Designing a minibinder against a flavin reductase family protein

The starting design is a helical minibinder of 64 residues, modelled against a flavin reductase family protein from the TACK group of archaea. Every structure and every change in binding described here comes from computational prediction, with nothing measured at the bench.

Target sequence: MLQGPNKVKVSLPPKLEFHFPCPIVLVTCGDIKRNNIIAIGAISHACIDPPMLGIAIGHARHSYKIIAASDGFVVNVPRGNQVKIVDFCGNFSGKNLDKFAACKLTAARSQKVSAPQILEFPINIECAMRERLNLGSHDFFFGEIVAIHVDESILDKSGKIDKTKLDPMTAFKESYWSLGEPLLSFGSTKSL

Starting binder sequence: MEDKVNPEVMMKAYKEFKKIHPQFTEEILQKVLKGEATSEERELFKKVATDYAKKFIFGEKVTA

In silico complex, binder last:
């Protein structure tokens, strides 16, 4: 028995680590001429109405001042086969490198915000800056979703996102993981 | 994961491309990590990082 027959808990230090799976996205900031790409795991749904996302940005990061002075940002959602681009962007600084060029990515103009979108990523979510909270080492930025662009190639015949074509991934325990098989549909509790 | 240089990844890049970019030394890598690199040292770093991206992301062979 891997967890054993006993149910003893062990205390760990109160430090933020990979205790659960996290989203992983690329956020673009700046504008079409001067921009950066940052890998973000600290992203969350924040509000349904108005529709908002939140991202945490450390004060020491090159992109902090760019995002803090910007009208918004773009959340670019990767496919599983783009994982090497995501990892590269998370381990190199835009201060020292043009990540669009290095990763053979195209900065496309956004519809509602100054930040470009990553053309090659299947989902681009334009977020207008609304609020900012200083938490400590990081600010949490709240962006209202003002436009969503989805590649036709990842839609099913009914126009909904097809998980098998998107091939989404998560970050957990210092690795990127594909999603496994669906465990249960939402609302199954209502079945008798 | 944020847009910062990861020392472990950069050390791997240094070892991988040492034969192709012999002027990219461990000293230059440390200067880049500390924000102390000269303009010329930053340009060399950009070339090494781009070549690393070509190999790591795209599987391309990189030559001097």
């Amino acid at each position: 028995m891997l967890q054993g027959p006993n149910k003893v808990k062990v205390s760990l230090p109160p430090k933020l680590e990979f205790h659960f799976p996290c989203p992983i996205v690329l956020v673009t900031c700046g504008d079409i001429k001067r921009n950066n790409i940052i890998a973000i795991g600290a992203i969350s749904h924040a509000c349904i109405d108005p529709p908002m996302l939140g991202i945490a940005i450390g004060h020491a990061r090159h992109s902090y001042k760019i995002i803090a002075a910007s009208d918004g940002f773009v959340v670019n959602v990767p496919r599983g086969n783009q994982v090497k681009i995501v990892d590269f962007c998370g381990n190199f600084s835009g201060k020292n490198l043009d990540k669009f060029a290095a990763c053979k990515l195209t900065a496309a103009r956004s519809q509602k915000v100054s930040a470009p979108q990553i053309l090659e990523f299947p989902i681009n979510i334009e977020c207008a800056m609304r609020e900012r909270l200083n938490l400590g080492s990081h600010d949490f930025f709240f962006g209202e979703i003002v436009a969503i662009h989805v590649d036709e190639s990842i839609l099913d015949k009914s126009g909904k996102i097809d998980k098998t074509k998107l091939d989404p991934m998560t970050a957990f325990k210092e690795s990127y993981w594909s999603l496994g098989e669906p465990l249960l549909s939402f609302g199954s509790t209502k079945s008798l | 994961m944020e847009d910062k240089v990861n020392p472990e990844v950069m050390m791997k890049a240094y070892k991988e491309f040492k034969k192709i970019h012999p002027q990219f030394t461990e000293e230059i890598l440390q200067k880049v990590l500390k924000g102390e690199a000269t303009s010329e040292e930053r340009e060399l770093f950009k070339k090494v990082a781009t070549d690393y991206a070509k190999k790591f992301i795209f599987g391309e062979k990189v030559t001097a």

The binder's third helix lies along a target helix and the loop after it, with binder Y52, A53, F56 and I57 covering the stretch from target K84 to F92. Binder V9 and M10, in the first helix, also reach target F92. The binder's N-terminal loop makes polar contacts with target N36, R61, S63 and N91, and near the other end binder E60 forms a salt bridge with target K104. Each variant is built on, and compared with, the best design so far, called the parent sequence.

The first variant is A53→E. Binder A53, in the third helix, rests against target F88 and A102. Predicted affinity falls sharply, and the variant cannot be placed on the target with confidence. A long, charged side chain probably fits poorly in a snug, nonpolar space suited to a methyl group.

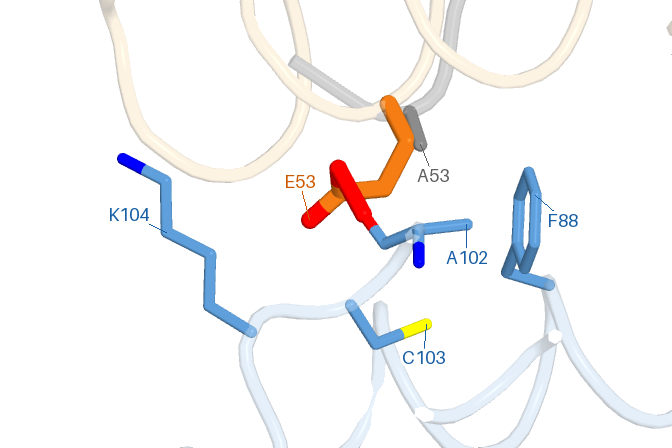
A53→E beside target F88, A102, C103 and K104, with the old side chain in gray, the new one in orange and target residues in blue. The close-ups each come from a single predicted structure, whose polar contacts are dashed; the text counts only contacts that most of the models share.

In K4→R/F58→Q, the N-terminal lysine lies against target R61 despite their shared charge, and the phenylalanine at the end of the third helix covers target C103 and K104. The variant underperforms in silico. Binder R4 sits much as the lysine did, while Q58 only grazes its two partners. Lost aromatic contact is a plausible cause, although the pair does not separate the two effects.

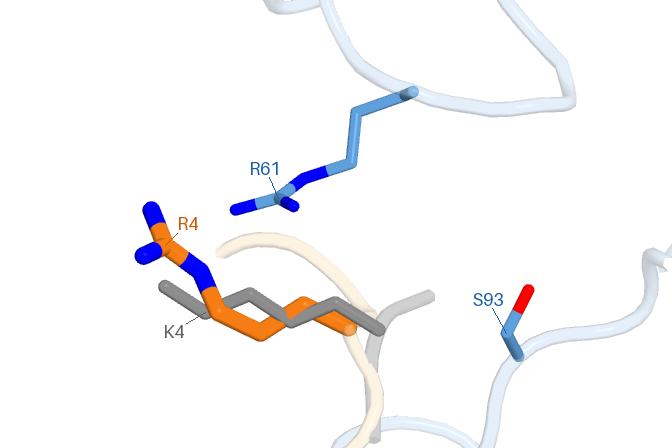
K4→R with target R61 and S93.

F58→K changes only the ring that covers target C103 and K104. This variant is predicted to bind more weakly, and its placement is uncertain. Lysine gives up a broad nonpolar face and would bring a positive charge close to target K104, either of which could contribute.

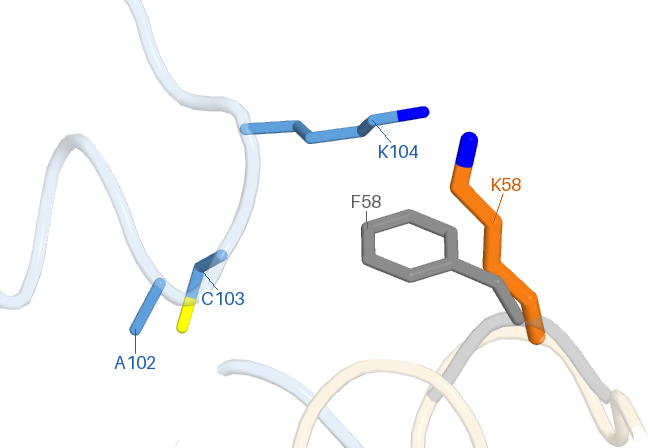
F58→K with target A102, C103 and K104.

E60→D shortens the acidic side chain that pairs with target K104 from the binder's C-terminal loop. Predicted affinity is essentially unchanged, and the parent sequence stays. Aspartate keeps the salt bridge, which suggests that either length can deliver the charge. Elsewhere, binder T50 meets target A102, while binder D3 loses its hydrogen bond to target N36.

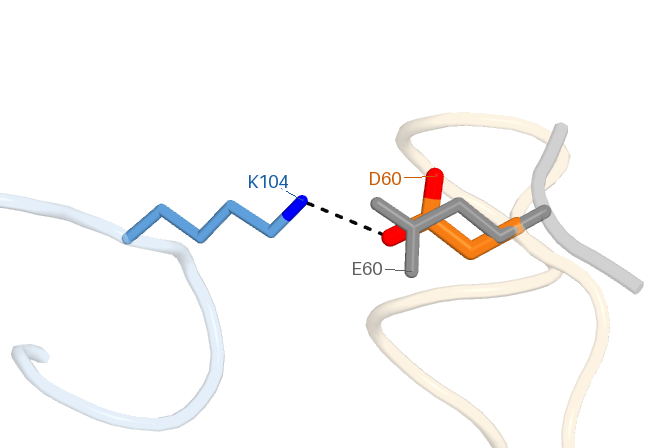
E60→D with target K104.

A53→V/E60→V replaces both the alanine facing target F88 and A102 and the glutamate paired with target K104. The calculation strongly disfavors the variant and finds no reliable binding mode. Valine may be too bulky at binder position 53, and it cannot form a salt bridge at 60. Their shares of the loss are unknown.

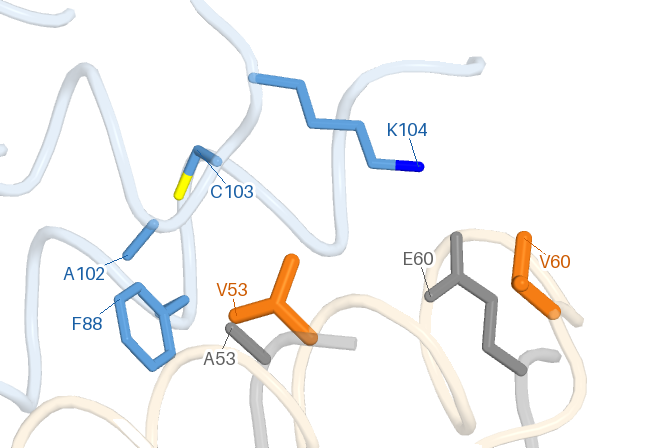
A53→V/E60→V with target F88, A102, C103 and K104.

K4→R/A13→M combines the change beside target R61 with one in the first helix, where binder A13 has no consistent contact with the target. Predicted affinity rises substantially, and this variant becomes the parent sequence. Binder M13 reaches target F92, while R4 keeps the lysine's contact with target R61. A flexible, nonpolar methionine plausibly buries more of the F92 ring, but neither substitution is tested alone, so the gain belongs to the pair.

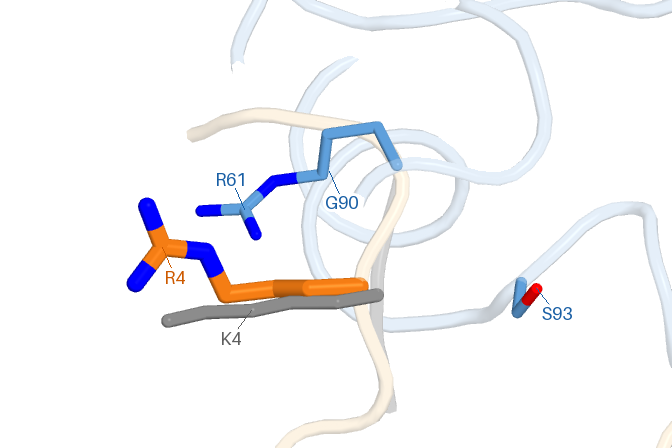
K4→R with target R61, G90 and S93.

D3→V alters a well-connected residue of the N-terminal loop. In the parent sequence, binder D3 hydrogen-bonds to target N36 and the backbone of G94, lies against I38 and S93, and forms a salt bridge with K99. The modelled interface deteriorates severely. Binder V3 moves to target I24, binder M1 finds new partners, and binder N6 loses its hold on target N91. The aspartate's polar bonds appear to keep the whole loop in position.

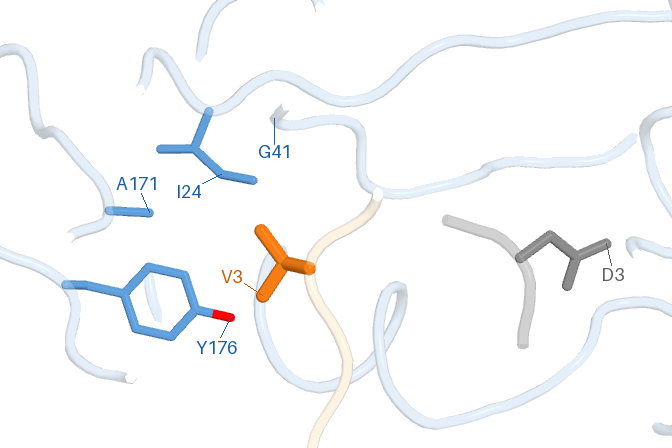
D3→V with target I24, G41, A171 and Y176, the old binder overlaid on the new pose.

In V5→D/M13→K, the loop valine only brushes target N91, S93 and N96, and the methionine lies against target F92. The variant is disfavored by the calculation. Binder D5 hydrogen-bonds to target N96 and the backbone of S93, but K13 makes no lasting contact, and binder N6 lets go of target N91. Binder F17 now touches target F92. Losing the methionine may cost more than the new hydrogen bonds return.

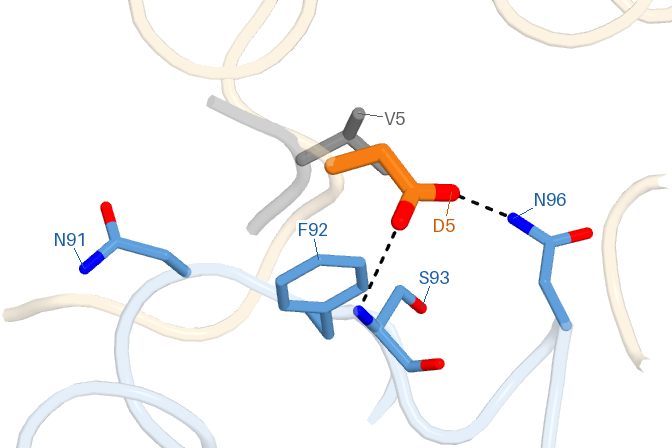
V5→D with target N91, F92, S93 and N96.

R42→K/F58→M changes two residues of the third helix: an arginine with no regular target partner, and the phenylalanine over target C103 and K104. Much weaker binding is predicted. Binder K42 likewise makes no regular contact, and M58 keeps target K104 but loses C103. Together with the glutamine and lysine results, this suggests that position 58 needs the ring's shape as well as nonpolar character, though R42→K may share the cost.

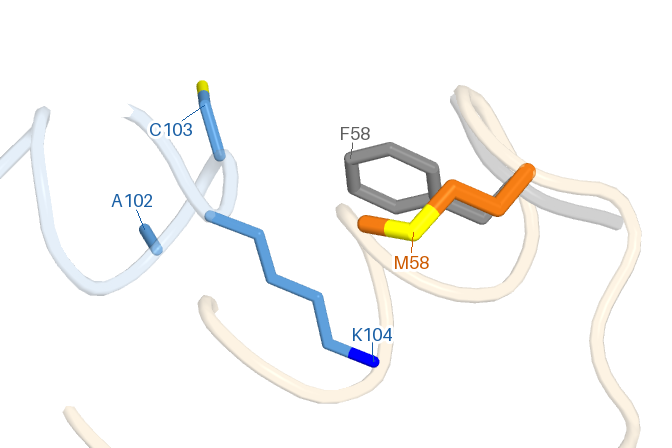
F58→M with target A102, C103 and K104.

V5→F/Y52→F replaces the valine that skims target N91, S93 and N96, and removes the hydroxyl from a tyrosine touching target F92. The variant performs about as well as the parent sequence in silico and is not carried forward. Binder F5 contacts target F92 and S93, and binder F52 contacts target F88 and F92. However, binder F45 loses target N96 and binder K46 loses target L97, so gains and losses may cancel. The tyrosine hydroxyl seems dispensable, at least in this pairing.

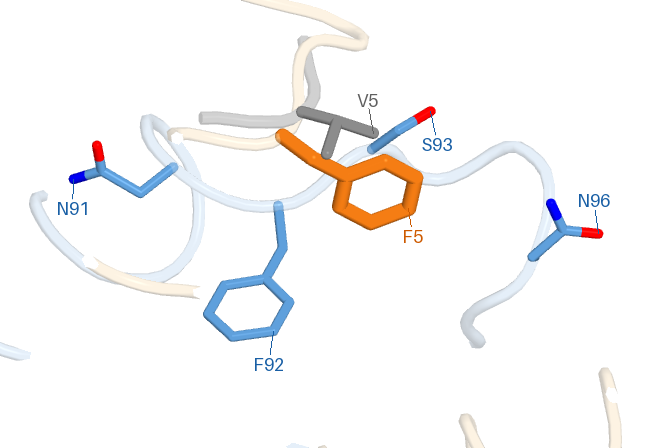
V5→F with target N91, F92, S93 and N96.

R4→F/E60→R changes the arginine alongside target R61 and reverses the charge that faces target K104. Predicted affinity falls steeply. Neither new side chain holds a contact, and binder D3 and N6 lose hydrogen bonds to target N36 and N91, respectively. A few contacts gained elsewhere do not compensate. The broken salt bridge and the loosened N-terminal loop are both likely contributors.

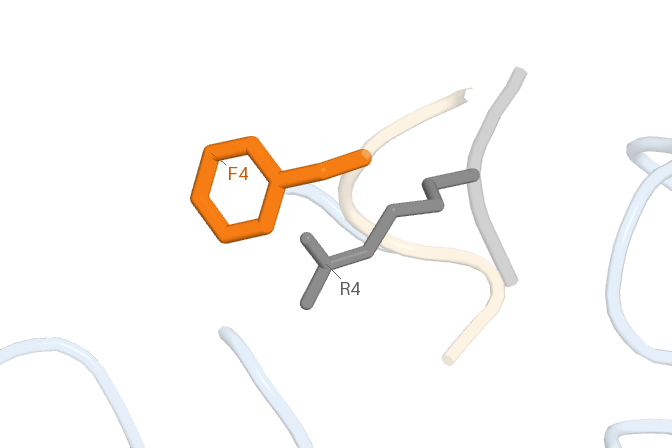
R4→F with the old binder overlaid on the new pose and no target residue near enough to draw.

D3→N/K46→L neutralizes the aspartate bonded to target N36, G94 and K99, and replaces a third-helix lysine lying against target N96 and L97. The variant underperforms by a wide margin in silico. Binder N3 stays beside target I38 and gains a backbone hydrogen bond to R61, but the aspartate's polar bonds are gone. Binder L46 keeps only target L97. Because asparagine is nearly the same shape as aspartate, the missing charge is a likely factor, although the leucine may also matter.

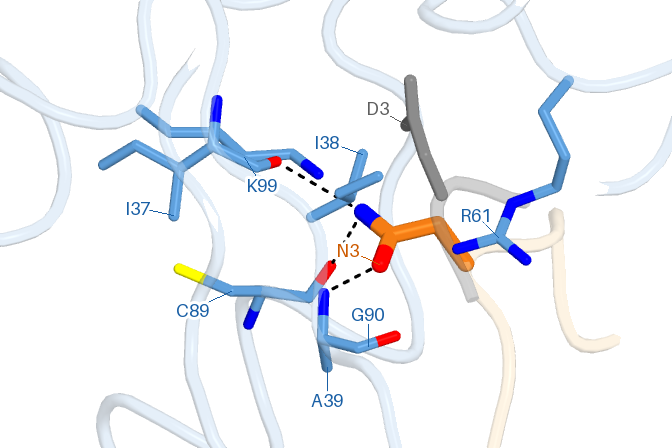
D3→N with target I37, I38, A39, R61, C89, G90 and K99.

V5→D is now made alone, at the valine that sits loosely by target N91, S93 and N96. The variant is predicted to bind more tightly and becomes the parent sequence, retaining R4 and M13. Binder D5 lies against target S93 and hydrogen-bonds to its backbone and to N96, and binder F56 gains contact with target D87. A short carboxylate appears well matched to the hydrogen-bond donors of this target loop. The result also points to M13→K as the harmful half of the earlier pair.

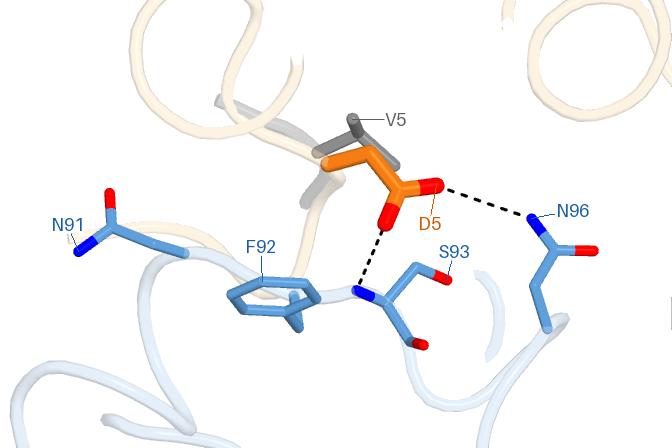
V5→D with target N91, F92, S93 and N96.

Y52→P replaces the tyrosine that lies across target F88 and F92 from the third helix. The modelled interface deteriorates drastically, and no dependable pose remains. Proline removes the aromatic ring and cannot donate a backbone hydrogen bond, so it probably distorts the helix as well.

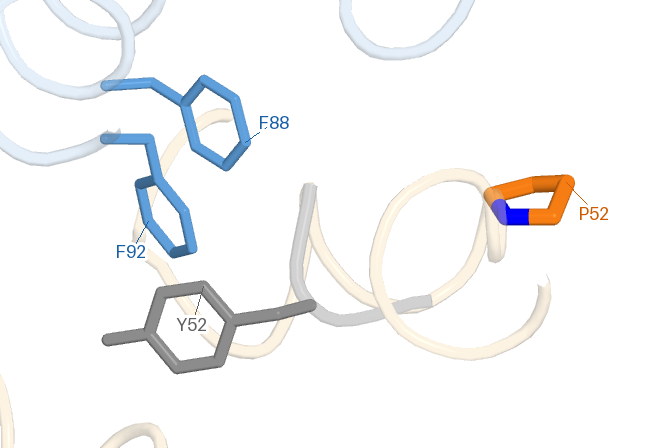
Y52→P with target F88 and F92, the variant overlaid on the earlier design's pose.

D3→E/F56→E lengthens the aspartate, which here bonds to target N36, S63 and K99, and replaces a third-helix phenylalanine resting on target K84, D87 and F88. Predicted affinity falls. Binder E3 keeps those bonds and adds contacts with target R61 and G94, whereas E56 retains only a faint contact with target K84. Binder D5 and R42 also lose hydrogen bonds to target N96. Loss of the ring, with an acid placed near target D87, is the likelier cause, though the longer glutamate may shift the N-terminal loop.

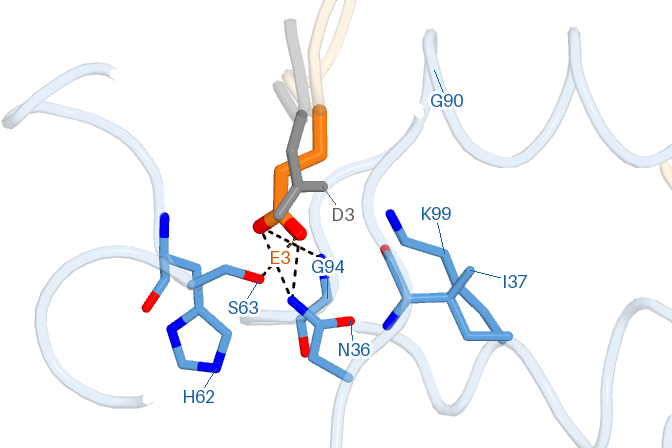
D3→E with target N36, I37, H62, S63, G90, G94 and K99.

In M1→I/D3→I, the methionine touches target I24, A39 and Y176, and the aspartate bonds to target N36, S63 and K99. The calculation disfavors this variant. Binder I1 moves to target F18, I3 makes only a backbone hydrogen bond to target R61, and binder D5 loses its bond to target N96. As with valine, a nonpolar residue at position 3 seems unable to anchor the loop, although the effect of M1→I is not separated.

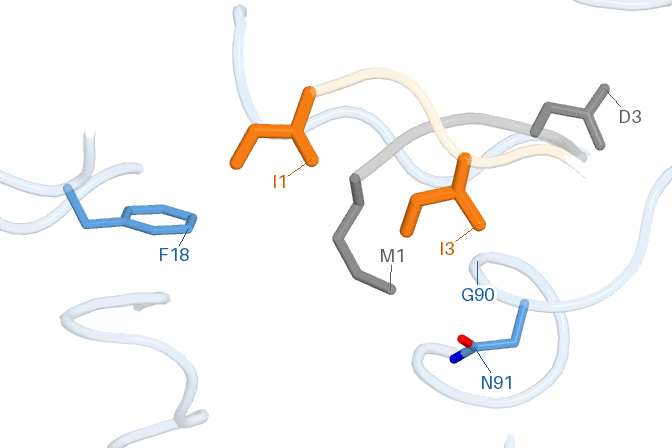
M1→I/D3→I with target F18, G90 and N91, the old binder overlaid on the new pose.

The best design overall carries K4→R/V5→D/A13→M. Its interface is modelled with confidence, and it is predicted to bind far more tightly than the starting design.

Final binder sequence: MEDRDNPEVMMKMYKEFKKIHPQFTEEILQKVLKGEATSEERELFKKVATDYAKKFIFGEKVTA

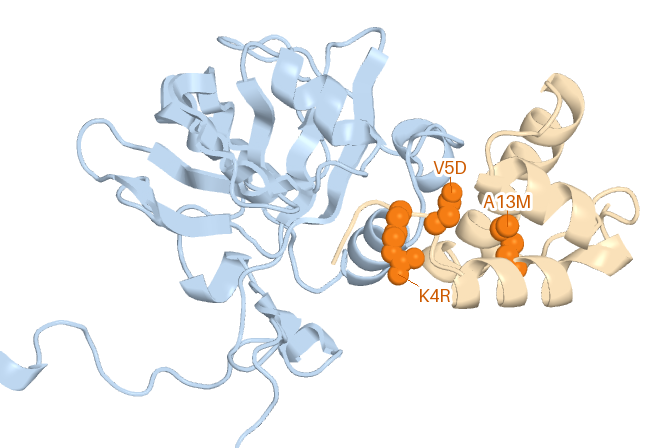
The final complex, with the target in pale blue, the binder in pale orange and the side chains that differ from the start as orange spheres.

The predictions favor a binder that covers target F88 and F92 with nonpolar side chains and secures the neighboring polar surface with acids. In the third helix, that means aromatic rings at binder positions 52, 56 and 58 and a small alanine at 53, alongside the untested A49 and I57. In the first helix, methionine at 13 is favored over lysine, joining V9 and M10 around target F92.

In the N-terminal loop, the predictions favor aspartate at binder position 3 for target N36, S63 and K99, and at 5 for target S93 and N96. Binder N6 holds target N91, and arginine at 4 is retained, though its own contribution is unresolved. At binder position 60, either glutamate or aspartate serves target K104. The changes to avoid are proline within the third helix, larger or charged residues at 53, replacement of the aromatic rings with non-aromatic side chains, and removal of the negative charge at 3 or 60, bearing in mind that several of these were tested only in pairs.